Biochemist: The target is a DNA alkylation repair protein from Anaerococcus.

Target sequence: MFEIEEIENIFKNNANPPRAEKMAAYMRNKFDFYGIPAGKRSELTKPFLKEAKKEGAINWQLLTDLFSHNYREINYLGLDLLKTQSKLLSLSDFERLVGLASLRPWWDTIDNIDTIIGSLGLTNKDFEKKITTLARSENFWLRRIAIGHQRKYKEKTNTDILAKIIKINLSVTCKDKDEEFFIAKAIGWALREYSKTNPDWVRNFLTVENNRLPRLSTREASKYL

Starting nanobody: QVQLVETGGGLVQAGGSLRLSCAASGSTGRIIEMGWFRQAPGKEREFVATIILKVGITYYADSVKGRFTISRDNGKNMVYLQMHSLKPEDTAIYYCAAKIDHDGYYEEPTFYWGQGTQVTVSS

This is the structural model for those sequences.
Amino acid sequence: MFEIEEIENIFKNNANPPRAEKMAAYMRNKFDFYGIPAGKRSELTKPFLKEAKKEGAINWQLLTDLFSHNYREINYLGLDLLKTQSKLLSLSDFERLVGLASLRPWWDTIDNIDTIIGSLGLTNKDFEKKITTLARSENFWLRRIAIGHQRKYKEKTNTDILAKIIKINLSVTCKDKDEEFFIAKAIGWALREYSKTNPDWVRNFLTVENNRLPRLSTREASKYL
Amino acid sequence: QVQLVETGGGLVQAGGSLRLSCAASGSTGRIIEMGWFRQAPGKEREFVATIILKVGITYYADSVKGRFTISRDNGKNMVYLQMHSLKPEDTAIYYCAAKIDHDGYYEEPTFYWGQGTQVTVSS
Repeated sequence: MFEIEEIENIFKNNANPPRAEKMAAYMRNKFDFYGIPAGKRSELTKPFLKEAKKEGAINWQLLTDLFSHNYREINYLGLDLLKTQSKLLSLSDFERLVGLASLRPWWDTIDNIDTIIGSLGLTNKDFEKKITTLARSENFWLRRIAIGHQRKYKEKTNTDILAKIIKINLSVTCKDKDEEFFIAKAIGWALREYSKTNPDWVRNFLTVENNRLPRLSTREASKYL
Repeated sequence: QVQLVETGGGLVQAGGSLRLSCAASGSTGRIIEMGWFRQAPGKEREFVATIILKVGITYYADSVKGRFTISRDNGKNMVYLQMHSLKPEDTAIYYCAAKIDHDGYYEEPTFYWGQGTQVTVSS
């Protein structure tokens, strides 16, 4: 098990302030960065993730500390650790995963956690109630997780749930332009991914729902049709 | 690089019809939506109609619904605006527009514009 201080020292020694400024600007300056690109970060963290893969239990306090850290590359290590240990997850961990997602939400972390949460739905009948509840959250990042949770399901996609969750979010009045944009994009992306498996279903959905779908969602969904 | 060329503008009497055409050339494979905007003298450019190319779904401004029809030509990268029941208030420069999706995951699509074609509706 590694300590956060050890990782902080490694990242500080590899910091690049000019790159950190560019990385922060790309995220609308919402986060501080060390300035470590993904490839180099992967090399630096590889030994720690190798050891974590051998562990038989998830350290939820460590994940919380990583996801809440002030530097975004540390939050990314939290994602990598969670992915490395994802086979240890069960449906009982659903609320803990939602908790991690809520700590410092932006598209870069949300769009990785959503399919991790979605993996719980492939093997558990009780998942549907939990994800439908998430689709109604006041927090639009959590609604985006619900919309996108089936992006890796391919042929196993439950189209009734996909349609239901999207329709729930078509009925919601968005609070601001960010919410409107990210929800519309999430809908478009979920449909675009499923169109790679069942394009006819997506064509029909777009036609039937055209009066309610945001124009952005329809544009994104149609990219591969 | 996408180039848009409009044709079909002109002078027409109120109640008359015109058909505008827009040809897209260049790197057209990333065009996801095409449409028409117009700008009357002294006014801001306003939305008229668009079509999502891959699925044919259309959108119209309220002011033109029922009078204008946007359509596409499969395989020719062409979009048309059929205008009927023209009114003097339809007088404007009509611009073809194309939205190009790009690799920036959370960036808004970029609009490309044609040079515009004049439509004049006399009373």

Structural biologist: All the structures and binding effects here are computed, not measured.

Biochemist: What is the expected effect of the binder mutation Y105->E?

Structural biologist: Likely improved binding, so this becomes the working design. In CDR3, Y105 lies against target W107 and hydrogen-bonds to D111. Glutamate trades those contacts for salt bridges with target K185 and R192, which apparently outweigh having the target's acidic E220 nearby.

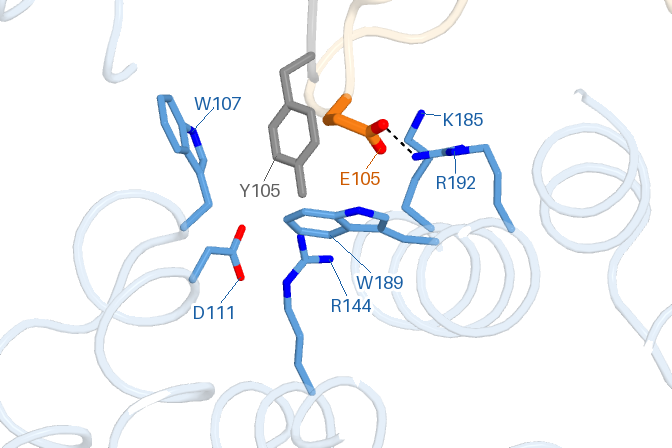
Y105->E, with the old side chain gray, the new one orange, and target residues including W107, K185 and R192 blue. Each close-up shows one of several predicted models, with close polar atoms joined by dashes; the discussion ignores those that don't recur across predictions.

Biochemist: Does E105->I improve recognition of the target?

Structural biologist: No, predicted recognition worsens. Isoleucine keeps the backbone hydrogen bond to target K185 and rests against W189, but that probably cannot repay the lost salt bridges.

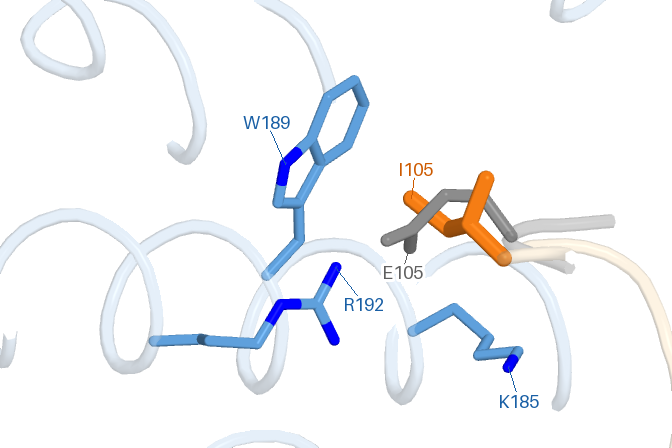
E105->I beside target K185, W189 and R192.

Biochemist: Is the Y106->F mutant a worse binder than the working design?

Structural biologist: Yes, it is predicted to be far worse. In CDR3, Y106 touches target W107 and hydrogen-bonds to D111. Phenylalanine lacks the hydroxyl for that bond, a possible cause, though the mutant cannot be placed reliably on the target.

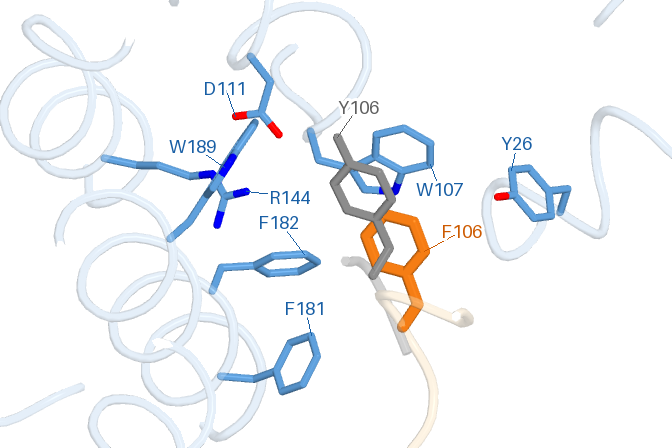
Y106->F near target W107 and D111.

Biochemist: I can only afford mutants that improve binding. Does Y106->L qualify?

Structural biologist: It doesn't; predicted binding falls sharply, again with no dependable binding arrangement. Leucine removes both ring and hydroxyl. Taken with phenylalanine, it suggests that hydrophobicity alone is insufficient here.

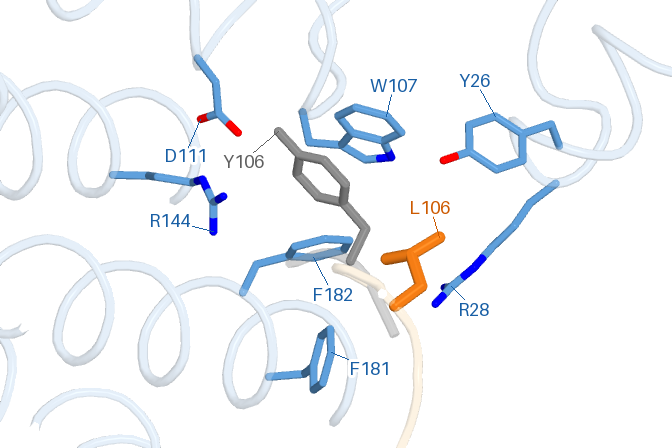
Y106->L near target W107, D111 and F181.

Biochemist: Would F111->Q outcompete the working design?

Structural biologist: Plausibly not; they are modelled as evenly matched, so F111 stays. Neither side chain at this CDR3 position touches the target consistently, which may explain the tolerance.

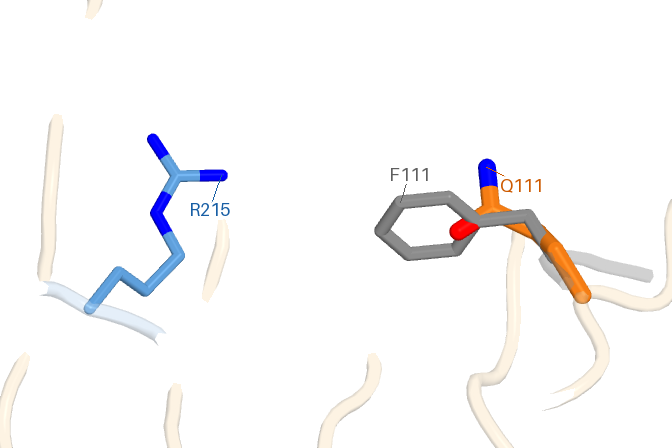
F111->Q with target R215.

Biochemist: What should I expect from H102->D with E105->Y?

Structural biologist: Likely comparable binding, so neither is kept. Binder position 102 loses its backbone hydrogen bond to target K223, while tyrosine swaps the salt bridges for contact with target W189. Tyrosine alone trails glutamate, and the contacts don't explain why this pair breaks even.

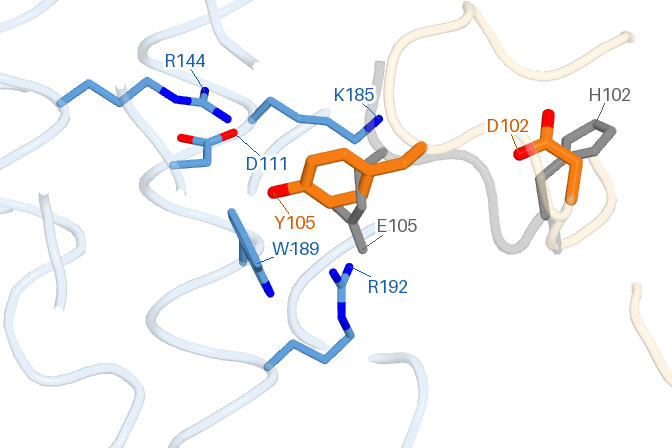
E105->Y and H102->D, with target K185, W189 and R192.

Biochemist: Does I32->T with K99->I improve recognition?

Structural biologist: Yes, predicted recognition improves greatly, and both join the working design. Position 32 in CDR1 and position 99 in CDR3 lie against target R219 before and after. Losing the lysine removes a positive charge beside target R215 and R219, and binder D101 switches its salt bridge from target K223 to R219. Relieved repulsion is a plausible reason, but neither mutation is tested alone.

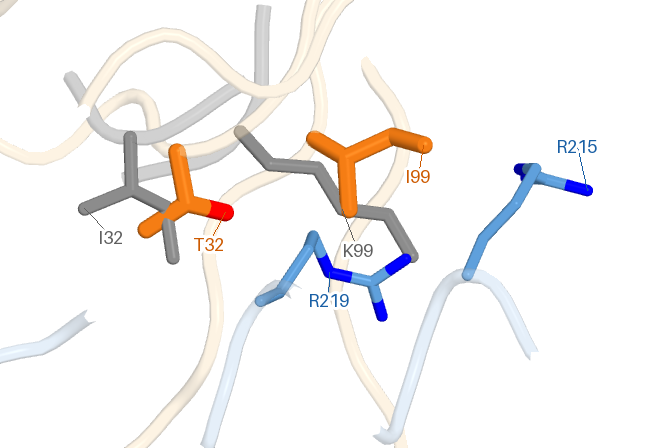
K99->I and I32->T beside target R215 and R219.

Biochemist: Is E33->R with E105->V worse at binding?

Structural biologist: Yes, far worse in the prediction, which yields no trustworthy complex. E33 in CDR1 forms salt bridges with target R215 and R219, where arginine would presumably be repelled. Valine also cannot keep the bridge to target R192, so either mutation could be responsible.

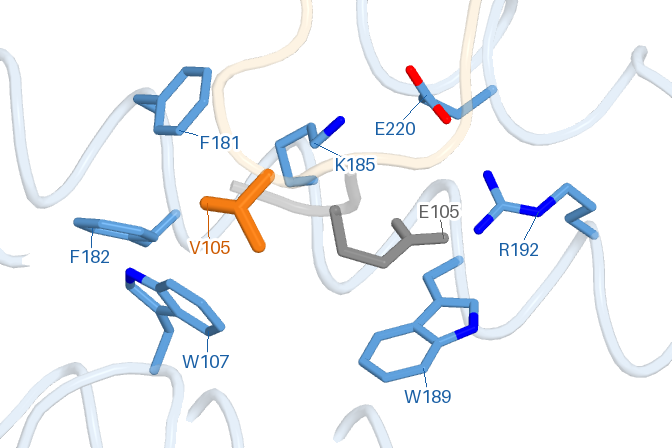
E105->V near target K185, W189 and R192.

Biochemist: Would E105->W outcompete the working design?

Structural biologist: No, it would be expected to lose. Tryptophan contacts target W107 and W189 but gives up the R192 salt bridge, and binder F47 and Y59 lose contacts along target L213 to R215. Charge seems more useful here than aromatic bulk.

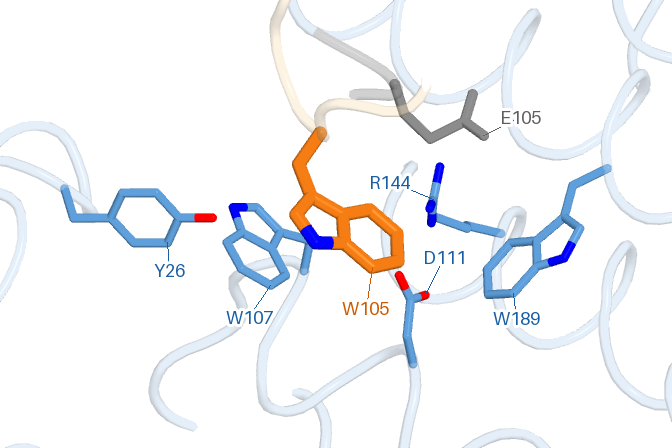
E105->W near target W107 and W189, with the old binder laid onto the new pose.

Biochemist: What is the expected outcome of I57->V with D101->E?

Structural biologist: Binding is likely much impaired. In CDR2, the smaller valine loses target L206 and touches T218 instead. The longer glutamate keeps the salt bridge to target R219 but presses against acidic E220. Lost packing and repulsion could both contribute.

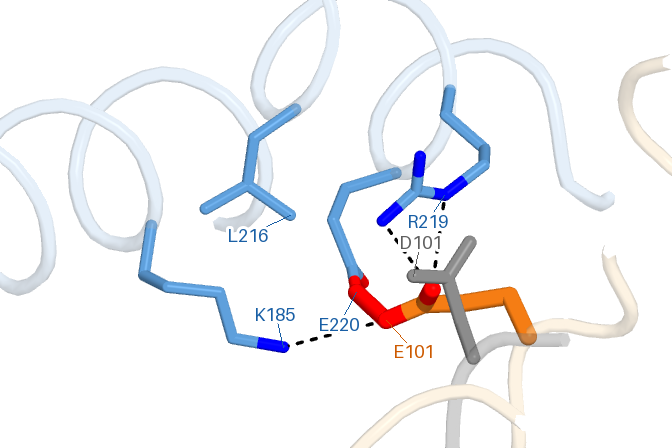
D101->E beside target R219 and E220.

Biochemist: Does E33->Q with E105->M give better recognition?

Structural biologist: No, computed recognition worsens. Glutamine hydrogen-bonds to target R219, and methionine lies along target K185 and W189. Neither is charged, so their salt bridges to target R215, R219 and R192 disappear, which probably accounts for the pair's decline.

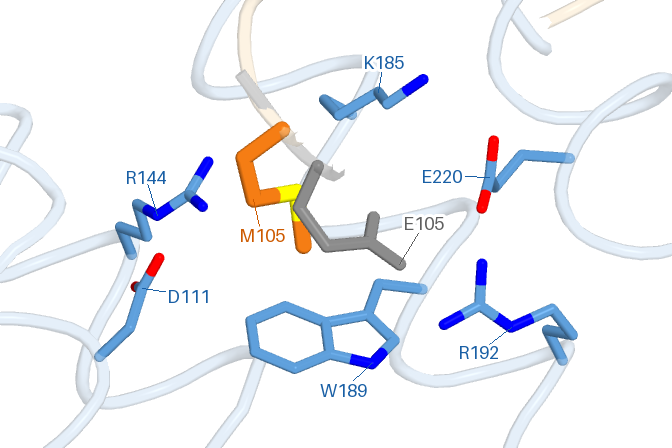
E105->M near target K185, W189 and R192.

Biochemist: Is T32->V with I57->N worse than the working design?

Structural biologist: Yes, it is predicted to be worse. Valine touches target R219 just as threonine does. Asparagine hydrogen-bonds to target N210 and the backbone of L206, but loses isoleucine's packing against L206. That spot may prefer a hydrophobic partner, though the two effects cannot be separated.

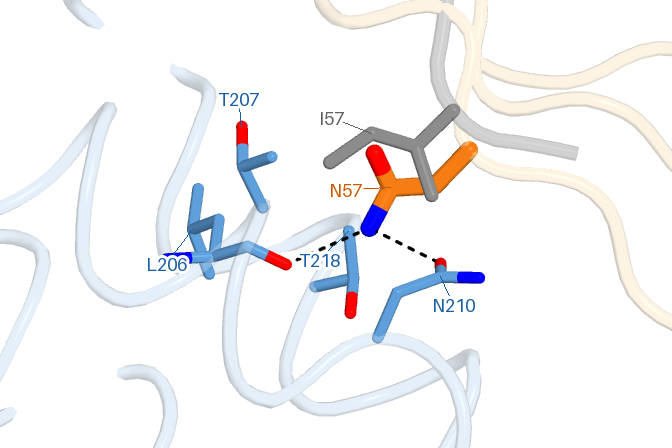
I57->N beside target L206, N210 and T218.

Biochemist: Does Y59->W with G104->S earn a place in my budget?

Structural biologist: It doesn't; modelled binding drops steeply. Y59 in CDR2 hydrogen-bonds to target T218 and the backbone of L213. Tryptophan loses both bonds and its P214 contact, bonding to the target's N210 backbone instead. In CDR3, serine loses glycine's backbone bond to target K185. Either loss could matter.

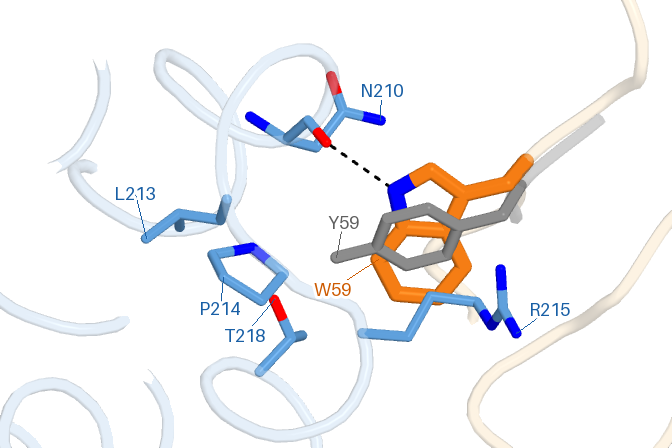
Y59->W among target N210, L213, P214, R215 and T218.

Biochemist: Would D101->N outcompete the working design?

Structural biologist: No, it is expected to lose badly. Asparagine is about the same size and still touches target R219, but a hydrogen bond replaces the salt bridge. The negative charge therefore seems important, although the earlier glutamate double mutant suggests it may not suffice.

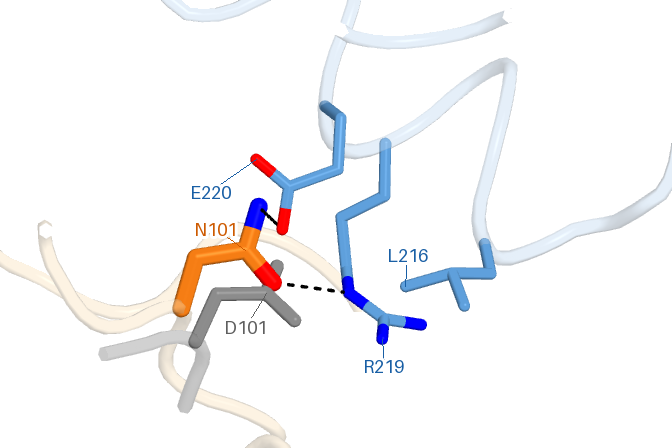
D101->N beside target L216, R219 and E220.

Biochemist: How should I99->Y with E108->N compare?

Structural biologist: Binding is predicted to be impaired. Tyrosine still contacts target R219, while asparagine in CDR3 loses the salt bridge to target R28 and only grazes F181. Binder E33 and D101 also lose packing against the target's arginines, so crowding by the larger ring may contribute.

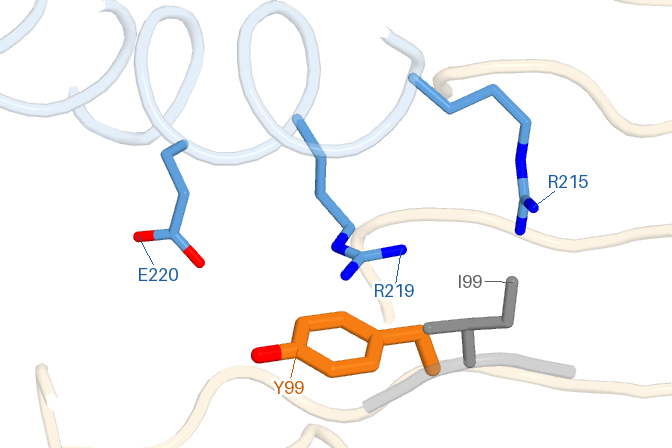
I99->Y near target R215, R219 and E220.

Biochemist: Does T58->L with Y106->H improve recognition?

Structural biologist: Yes, predicted recognition improves, and both are carried forward. Histidine keeps the contact with target W107 and adds packing and a hydrogen bond with Y26. Binder E105 and E107 gain backbone hydrogen bonds to target R144 and K185, respectively. In CDR2, T58 only brushes target N210 and leucine makes no lasting contact, so histidine looks the likelier cause, though no mutant isolates it.

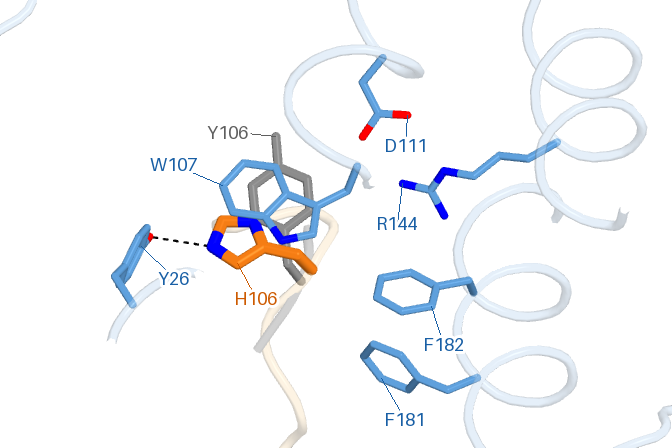
Y106->H near target Y26, W107 and R144.

Biochemist: Is T32->R with F111->L worse at binding?

Structural biologist: No, it is predicted to be equivalent, and neither is kept. Arginine lies against target R219 as threonine does, while leucine loses only a glancing contact with target R215. The contacts don't explain why the added positive charge is tolerated.

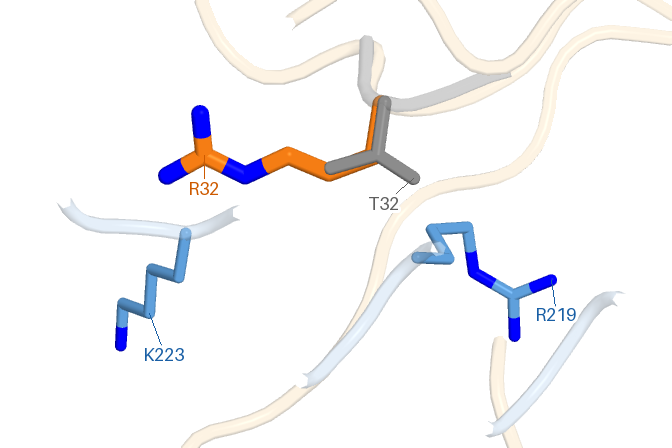
T32->R beside target R219 and K223.

Biochemist: Which design is best overall?

Structural biologist: The one carrying I32->T, T58->L, K99->I, Y105->E and Y106->H, which is predicted to bind far better than the starting nanobody.

Its sequence: QVQLVETGGGLVQAGGSLRLSCAASGSTGRITEMGWFRQAPGKEREFVATIILKVGILYYADSVKGRFTISRDNGKNMVYLQMHSLKPEDTAIYYCAAIIDHDGEHEEPTFYWGQGTQVTVSS

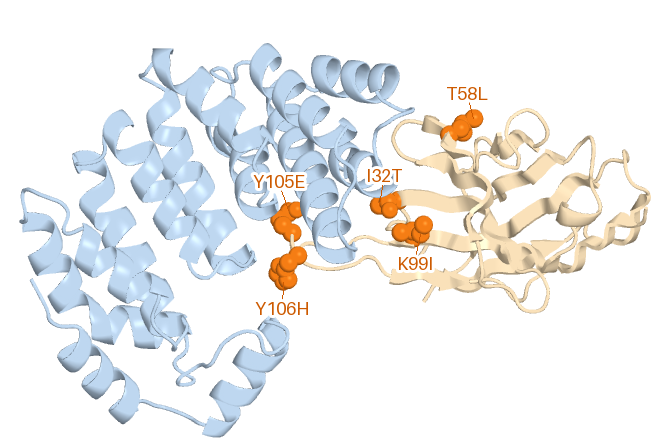
The final complex, with the target pale blue, the binder pale orange and side chains that differ from the start as orange spheres.

Biochemist: What does this target want from a binder?

Structural biologist: The predictions favor acids facing its arginines: binder E33 against target R215 and R219, binder D101 against R219, and binder E105 against R192. Single mutants support the last two most directly. At binder position 106, they favor a ring that can hydrogen-bond while resting on target W107.

Paired mutations give less certain support to an uncharged isoleucine at binder position 99, hydrophobic I57 against target L206, Y59 bonding to target L213 and T218, and glycine at 104. Binder position 111 appears tolerant, and 32 may be too.

The predictions argue against neutralizing those acids, trading the salt bridge at binder position 105 for hydrophobic bulk, putting a purely hydrophobic side chain at 106 and, more tentatively, placing positive charge at 33 or 99.